The target is DNA topoisomerase I from the bacterium *Lacunisphaera limnophila*, an enzyme of the family that relieves supercoiling in DNA; the sequence used here may be only one domain of it.

Target sequence: MDLLKQMEWHRFEHVVAAYEKQLGHDAELTGFGADGGIDVLVYEKGTRLLKRVIQCKAFNNQRVGVDLVRAFYGAMTLQKVSSGAFYTTGTYTDDAMAIGRANPNLELVDGQAFLFHILQLPLSAQLQLFDVATEGDYTTPTCASCGVKMILKTAEKGRDSGNRFWGCRNYPRCRNTLRMAQS

The binder is a 67-residue helical miniprotein.

Starting binder sequence: QSVEEYLAKLILFLLFFPFDSKEQMIEILREYILNEKEFSKEEKEEMLRKIDKMEKEMEEEEEEEEQ

Co-folded model of the target and the binder:
């Protein structure tokens, strides 16, 4: 149960892309390791003309701050698209929300708003999104740096012995870790 | 689409979102069930009863842990 509260960032991008497709949009993921902070591309239907760009940020015990939103807005401007959206499972800081209010071509969607939007979908569409979120091994997180499944480890030998955490399979070349969620 | 399957998938999906409390998550579960157009009144009542049981069990666990 607590492992599910550390939503795999990779799965949230897929959920958002699937949501856009359920709305009838021509959406695709940018691929692992893409630069610029854009996670989903939306094209004008029947063309390859980029209409909208989307960034996703799964909750990691932090509200989404103004620096991330500003960086995304800059990336959006460089792509010269007419609109963009930022999605999170969590919330935004007040300063981040102010950016969205000042810029109508930028939509900030928090977790509660996203859940409300999904509620409006037909039952079959809801179930498809639920399945995307739980496809495959959803209990083992994916390393954000490497794209590989992480390994559950227990701290030993003169450190915080007994504490469990997620470590990257590519350790020590990749030192990413995730803490076990607390209730 | 059985009510058990829907409810189980919905619960798993909601666990991906941070909530301020278990009560908030339960409220969202109820909103999904009550607003779903493709289930009958009887099916919704069945799901709501399962949620009531789950909520009661969670309250009993909290009481035991506090003691």
């Amino acid at each position: 149960m607590d492992l599910l509260k550390q939503m795999e960032w990779h799965r949230f991008e897929h959920v958002v892309a699937a949501y856009e497709k359920q709305l009838g949009h021509d959406a695709e993921l940018t691929g692992f390791g893409a630069d610029g902070g854009i996670d989903v591309l939306v094209y004008e239907k029947g063309t390859r003309l980029l209409k909208r760009v989307i960034q996703c940020k799964a909750f990691n015990n932090q509200r989404v701050g103004v620096d991330l939103v500003r960086a995304f807005y800059g990336a959006m401007t460089l792509q010269k698209v007419s609109s963009g959206a930022f999605y999170t499972t969590g919330t935004y800081t007040d300063d981040a929300m102010a950016i969205g209010r000042a810029n109508p071509n930028l939509e900030l969607v928090d977790g509660q708003a996203f859940l409300f939007h999904i509620l409006q979908l037909p039952l079959s569409a809801q179930l498809q999104l639920f399945d995307v979120a739980t496809e495959g091994d959803y209990t083992t997180p994916t390393c954000a740096s490497c794209g590989v499944k992480m390994i559950l480890k227990t701290a030993e030998k003169g450190r915080d012995s007994g504490n469990r955490f997620w470590g990257c399979r590519n350790y020590p070349r990749c030192r990413n870790t995730l803490r076990m969620a607390q209730s | 689409q059985s009510v058990e399957e829907y409810l189980a998938k919905l619960i798993l999906f909601l666990l991906f979102f941070p909530f301020d409390s278990k009560e908030q998550m339960i409220e969202i579960l109820r909103e999904y069930i009550l607003n779903e157009k493709e289930f009958s009144k009887e099916e919704k009542e069945e799901m709501l009863r399962k949620i009531d049981k789950m909520e009661k069990e969670m309250e009993e666990e909290e009481e035991e842990e506090e003691q």

Binder helix 1 carries most of the contact. Its Phe13 sits in a greasy pocket formed by the target's Val15, Leu115, Ile118, Phe130 and Ala133, while Lys9 pairs with the target's Asp131. The loop after this helix, Phe17 to Phe19, reaches the target's Phe59, Thr89 and Leu115. Helix 2 lies along the target's 112–126 stretch, with Tyr32 near Leu119 and Gln126, and Glu38 and Phe39 cover Leu123. Helix 3 stays away from the target. The poses and the shifts in binding described below all come from computation; none has been measured.

### Q1M

The first mutant changes the binder's N-terminal residue. Gln1 lies in a loop and rests on the target's Leu123 and Leu127.

This swap is expected to leave affinity about where it was, so the starting design remains the running best. Met1 keeps Leu127 but loses Leu123. Methionine is greasier than glutamine, which may offset the smaller contact.

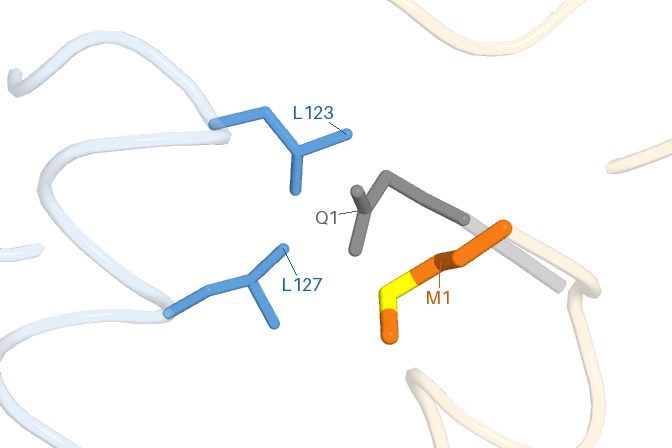
Close-up of Q1M, with the old side chain in gray, the new one in orange and the target's Leu123 and Leu127 in blue. Only one of the repeated predictions is pictured each time, with dashes for its possible hydrogen bonds; some don't hold up in repeat predictions, and the text doesn't count them.

### L15K and P18F

Two swaps arrive together. Leu15, on binder helix 1, packs against the target's Leu4. Pro18, in the following loop, touches the target's Phe59, Thr89 and Gly90.

Together they are expected to enhance affinity, and this double mutant becomes the running best. Phe18 now packs on Phe59 and Thr91, and its backbone hydrogen-bonds with the backbone of Thr89. Lys15 has only a glancing contact with the target's Lys5, a residue of like charge. The new aromatic contact at position 18 is the likelier source of the gain, but the pair was never separated.

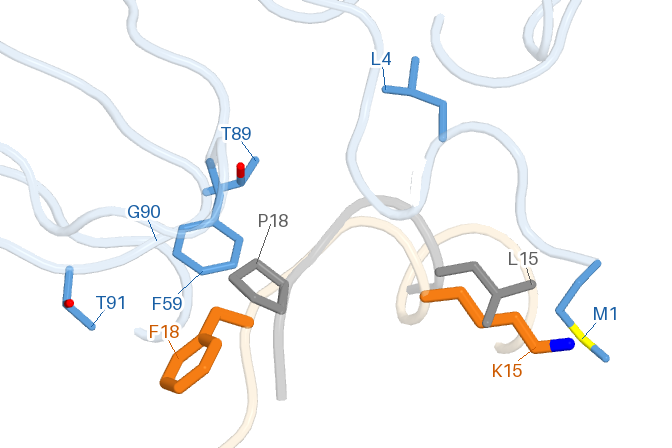
Close-up of P18F and L15K, with the target's Met1, Leu4, Phe59, Thr89, Gly90 and Thr91.

### Y6K and E38D

Tyr6, on binder helix 1, packs on the target's Leu123, Leu127 and Phe130 and hydrogen-bonds to Gln126. Glu38, in the loop after helix 2, lies against Leu123. This mutant makes the first a lysine and the second an aspartate.

The pair is expected to reduce affinity sharply, and the running best stands. Lys6 holds no lasting contact with the target, whereas Asp38 still covers Leu123. Replacing an aromatic ring with a flexible charged chain suits such a greasy surface poorly, which probably accounts for much of the loss, though E38D may contribute.

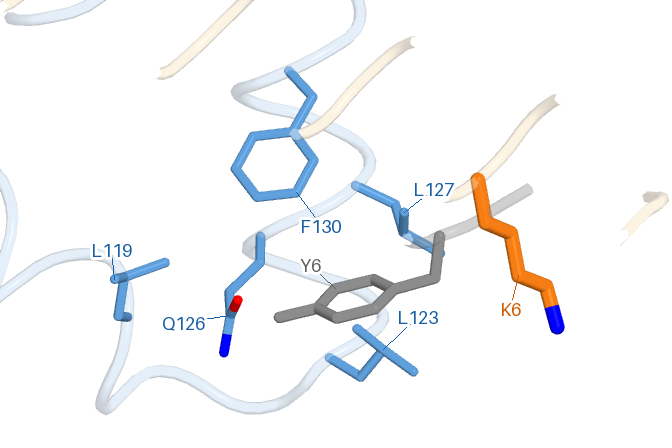
Close-up of Y6K, with the target's Leu119, Leu123, Gln126, Leu127 and Phe130.

### Y32F

This single swap removes one hydroxyl from binder helix 2. Tyr32 packs on the target's Leu119 and hydrogen-bonds to Gln126.

Without that hydroxyl, the binder is expected to enhance affinity, and Y32F is carried forward as the running best. Phe32 gives up the hydrogen bond but packs on Leu115, Ile118, Leu119 and Gln126. The likely reason is that a wholly nonpolar ring fits better among these mostly greasy neighbors.

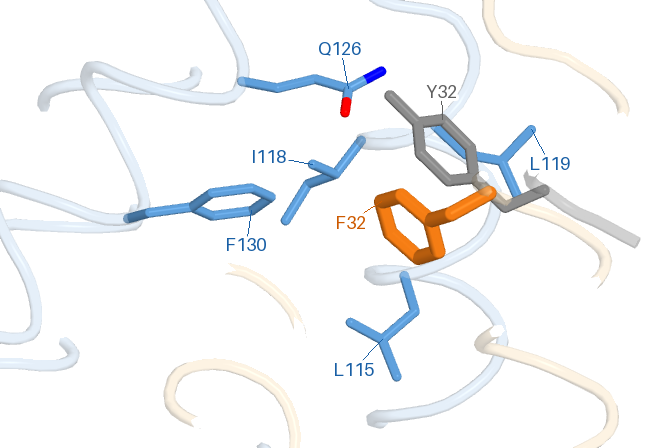
Close-up of Y32F, the old binder laid onto the new pose, with the target's Leu115, Ile118, Leu119, Gln126 and Phe130.

### Q24P

Gln24 is near the start of binder helix 2, where it makes only slight contact with the target's Gln112. Here it becomes proline.

The swap is expected to reduce affinity severely, and the running best is kept. Pro24 loses the slight contact, but the larger changes are in the neighboring loop: Phe18 no longer makes its backbone hydrogen bond with Thr89 or touches Thr91, and Phe19 leaves Leu115. Proline fits poorly within most helices, so a disturbed helix 2 may be what unsettles the loop.

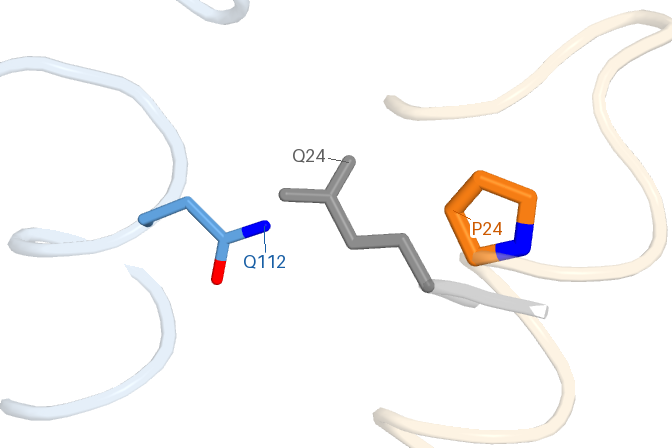
Close-up of Q24P, with the target's Gln112.

### K9P and F17W

Lys9, in the middle of binder helix 1, packs on the target's Phe130 and forms a salt bridge with Asp131. Phe17, just past the helix, packs on Thr89, Gly111, Phe114 and Leu115. The mutant puts proline at 9 and tryptophan at 17.

Affinity is expected to fall steeply, so nothing is carried forward. Trp17 keeps all four of the old contacts and adds the target's Phe12. Pro9 touches Leu127 and Phe130 but cannot pair with Asp131. Losing that charge pair and placing proline inside a helix both point to K9P as the main problem, although the two swaps were not tested apart.

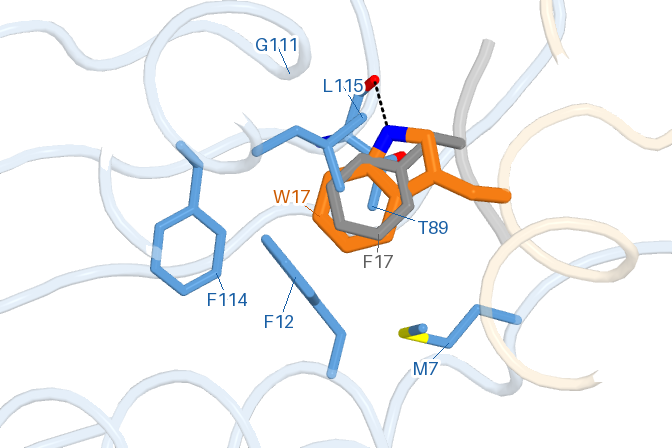
Close-up of F17W, with the target's Met7, Phe12, Thr89, Gly111, Phe114 and Leu115.

### I28L and E61L

Ile28, on binder helix 2, packs on the target's Gln112 and Leu115. Glu61, on helix 3, has no steady contact with the target. Both become leucine.

This mutant is expected to reduce affinity, and the running best does not change. Leu28 keeps Leu115 but drops Gln112, while Leu61 remains clear of the target. Isoleucine and leucine are equally greasy but differently shaped, so a poorer fit at 28 is possible; the contacts do not settle how much E61L matters.

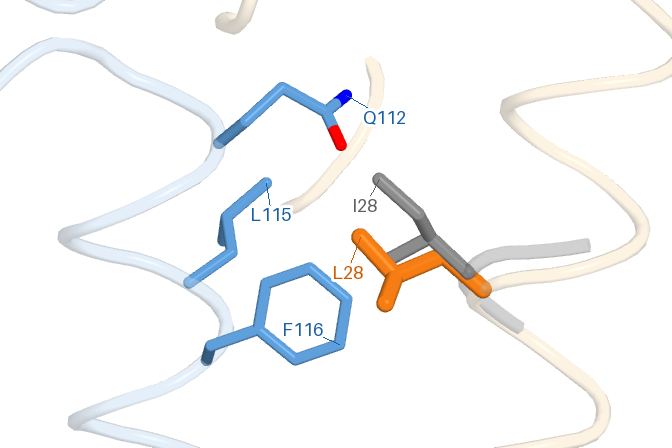
Close-up of I28L, with the target's Gln112, Leu115 and Phe116.

### L12A and F16M

Both swaps are on binder helix 1. Leu12 packs on the target's Thr134 and Tyr138. Phe16 packs on Glu8, Ala133 and Thr134, and its backbone hydrogen-bonds to Thr89. Alanine replaces the first and methionine the second.

The result is expected to reduce affinity, leaving the running best in place. Ala12 only grazes Met7 and Thr134. Met16 finds a different set of neighbors: Met7, Phe12, Val15, Thr89 and Ala133. The small alanine probably leaves space that leucine had filled, but the share owed to each swap is unknown.

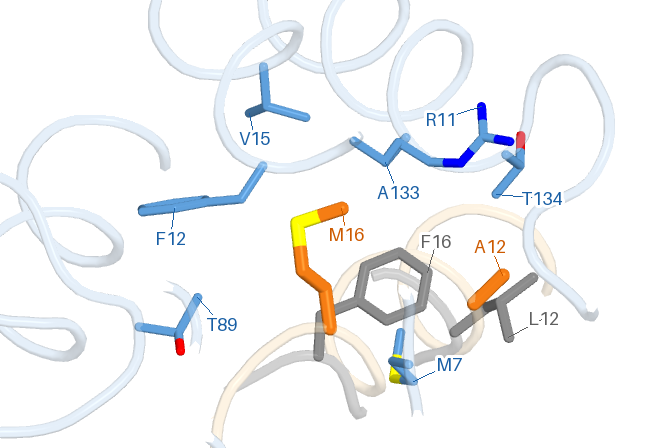
Close-up of F16M and L12A, with the target's Met7, Arg11, Phe12, Val15, Thr89, Ala133 and Thr134.

### I28K

Position 28 is changed again, this time alone. In the running best, Ile28 packs on the target's Gln112 and Leu115; the swap brings in a long, charged side chain.

Lysine here is expected to reduce affinity, and isoleucine stays. Lys28 hydrogen-bonds to Gln112 and still lies against Leu115, yet Phe18 loses both its backbone bond with Thr89 and its contact with Thr91. A likely cost is holding a charge next to greasy Leu115, which one new hydrogen bond does not repay.

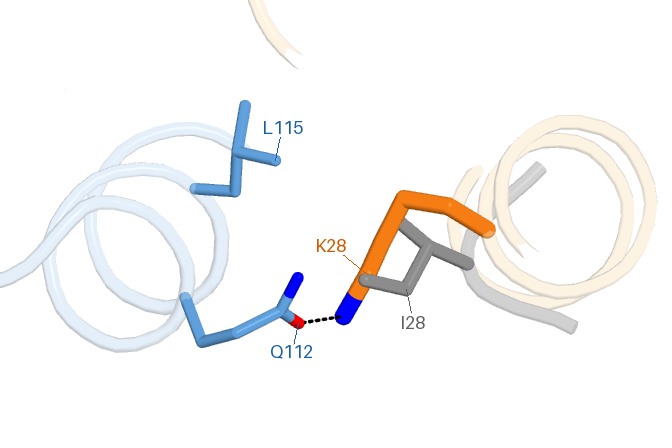
Close-up of I28K, with the target's Gln112 and Leu115.

### L29I and E38D

Leu29, on binder helix 2, makes no steady contact with the target. Glu38 packs on Leu123, and its side chain hydrogen-bonds to that residue's backbone. The mutant carries isoleucine at 29 and aspartate at 38.

Together the swaps are expected to reduce affinity, so the running best persists. Asp38 keeps both the packing and the hydrogen bond, and Ile29 still makes no steady contact. The losses lie elsewhere: Phe13 leaves Leu115, Phe16 leaves Thr134 and Phe17 leaves Gly111. The contacts at the swapped positions do not explain these shifts.

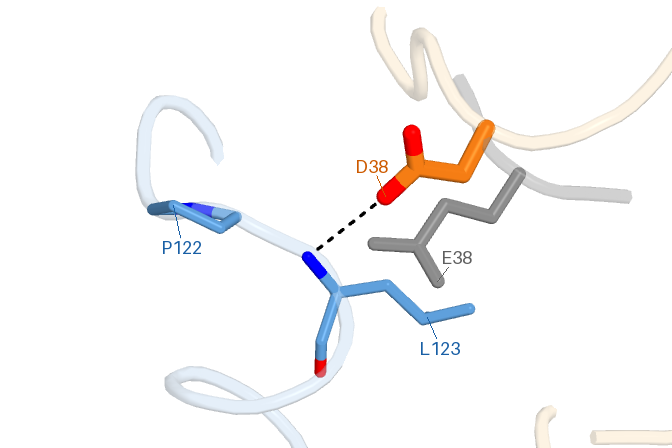
Close-up of E38D, with the target's Pro122 and Leu123.

### Q1W and F13Y

Gln1 now packs on the target's Leu127 alone. Phe13, in the middle of helix 1, is enclosed by Val15, Leu115, Ile118, Phe130 and Ala133. This mutant places tryptophan at 1 and tyrosine at 13.

It is expected to reduce affinity drastically, and the running best holds. The whole pose shifts. Trp1 still meets Leu127, but Tyr13 retains only Leu115, Phe130 and Ala133. Tyrosine's added hydroxyl is a poor match for a greasy pocket, a plausible cause that the accompanying Q1W leaves unproven.

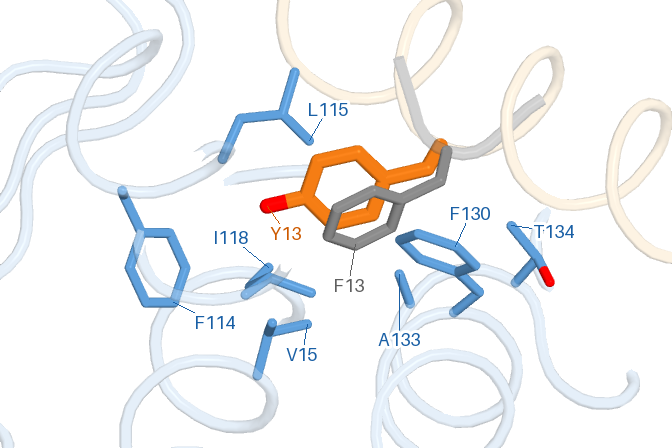
Close-up of F13Y, with the target's Val15, Phe114, Leu115, Ile118, Phe130, Ala133 and Thr134.

### L12W and F19H

Leu12 packs on the target's Thr134 and Tyr138, and Phe19, in the loop, packs on Leu115. They become tryptophan and histidine.

The pair is expected to reduce affinity by a wide margin; the running best is retained. The pose shifts again. Trp12 keeps Thr134 but not Tyr138, and His19 leaves Leu115 for a faint touch on Asn61. Tryptophan may be too bulky at 12, and histidine is more polar than the ring it replaces; either could contribute.

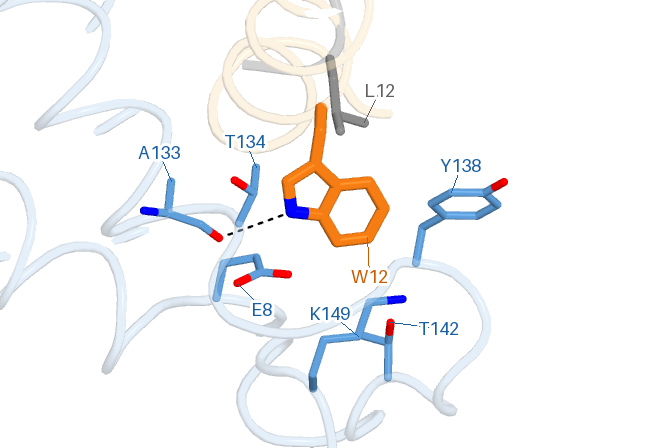
Close-up of L12W, with the target's Glu8, Ala133, Thr134, Tyr138, Thr142 and Lys149.

### F19H and E61D

F19H returns with a different partner. Phe19 packs on the target's Leu115, while Glu61 on helix 3 has no steady contact and becomes aspartate.

This version is expected to reduce affinity, and the running best remains. His19 again leaves Leu115, now just brushing Phe59, and Phe18 loses its backbone bond with Thr89. Asp61 stays out of contact, so the loss of a greasy ring at 19 is the likelier cause, though not an isolated one.

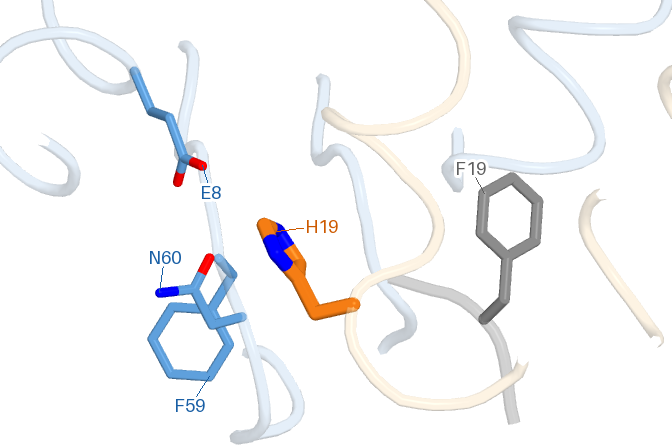
Close-up of F19H, the old binder laid onto the new pose, with the target's Glu8, Phe59 and Asn60.

### S21E

Ser21 is in the loop before binder helix 2 and has no steady contact with the target. It becomes glutamate.

Even so, the swap is expected to reduce affinity, and serine is kept. Glu21 makes no steady contact either, but nearby Phe18 loses Thr91 and its backbone bond with Thr89. The added charge may disturb the loop; the contacts alone do not show how.

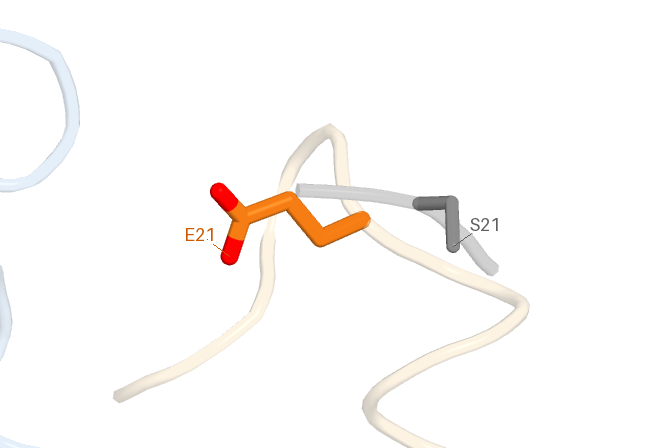
Close-up of S21E, where no target residue is close enough to be drawn.

### F16Y and F18L

Phe16 packs on the target's Glu8, Ala133 and Thr134, with a backbone hydrogen bond to Thr89. Phe18 packs on Phe59 and Thr91 and shares a backbone–backbone hydrogen bond with Thr89. They become tyrosine and leucine.

Affinity is expected to drop heavily, and neither swap is kept. Tyr16 gains a side-chain hydrogen bond to the backbone of Ala133 but exchanges Glu8 and Thr134 for Arg11. Leu18 keeps its backbone bond yet moves to Asn60, Asn61 and Gly90. Losing the aromatic contact with Phe59 probably hurts, though F16Y may share the blame.

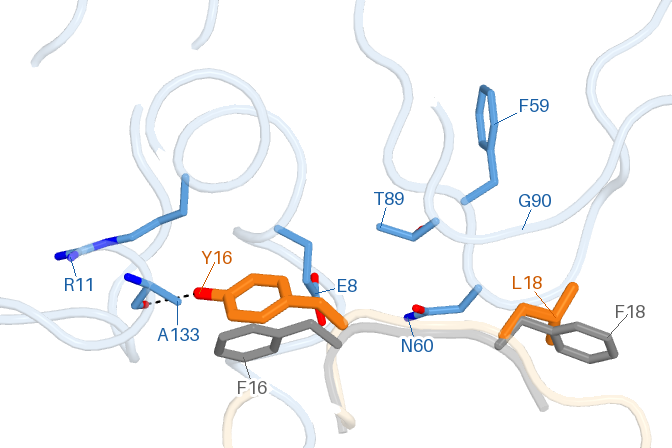
Close-up of F16Y and F18L, with the target's Glu8, Arg11, Phe59, Asn60, Thr89, Gly90 and Ala133.

### The final design

The overall best is the Y32F mutant, which also carries L15K and P18F. Its affinity is predicted to be far higher than that of the starting design, and its modelled interface is confident.

Final binder sequence: QSVEEYLAKLILFLKFFFFDSKEQMIEILREFILNEKEFSKEEKEEMLRKIDKMEKEMEEEEEEEEQ

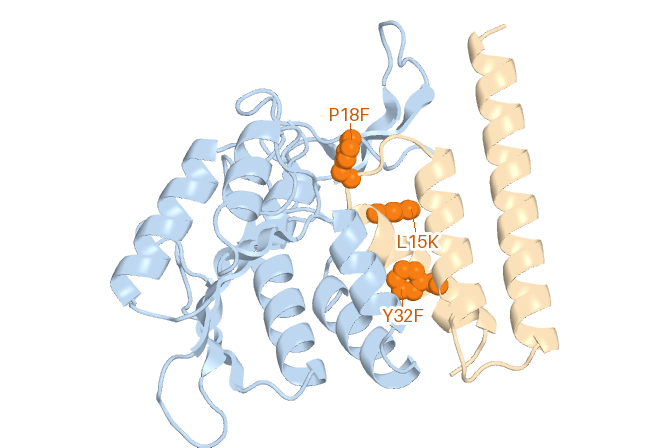
The whole final complex, with the target in pale blue, the binder in pale orange and the side chains that differ from the start as orange spheres.

### What this target wants

The predictions favor a greasy, largely aromatic binder face against the target's Leu115, Ile118, Leu119, Leu123, Leu127 and Phe130. Position 32 gives the clearest lesson, because Y32F was tested alone: a nonpolar ring is preferred there. Phenylalanine also looks best at 13, 16, 18 and 19, although every alternative at those positions came with another swap. Tyrosine is not ruled out everywhere, since Tyr6 serves well where it can reach Gln126.

Position 28 favors isoleucine, with lysine disfavored on its own and leucine only as part of a pair. Position 12 appears to want a mid-sized greasy side chain, as both alanine and tryptophan appear in weaker pairs. Lys9 is worth keeping for its partner Asp131, and Glu38 for Leu123, though aspartate at 38 keeps much the same contacts and its own effect is unresolved. Position 1 seems tolerant of methionine.

The predictions advise against proline within the helices, most clearly at 24, and against adding charge at 21, even though that residue does not touch the target. The loop around Phe18 deserves particular care: several weaker mutants lose its backbone bond with Thr89, including some whose swaps lie elsewhere.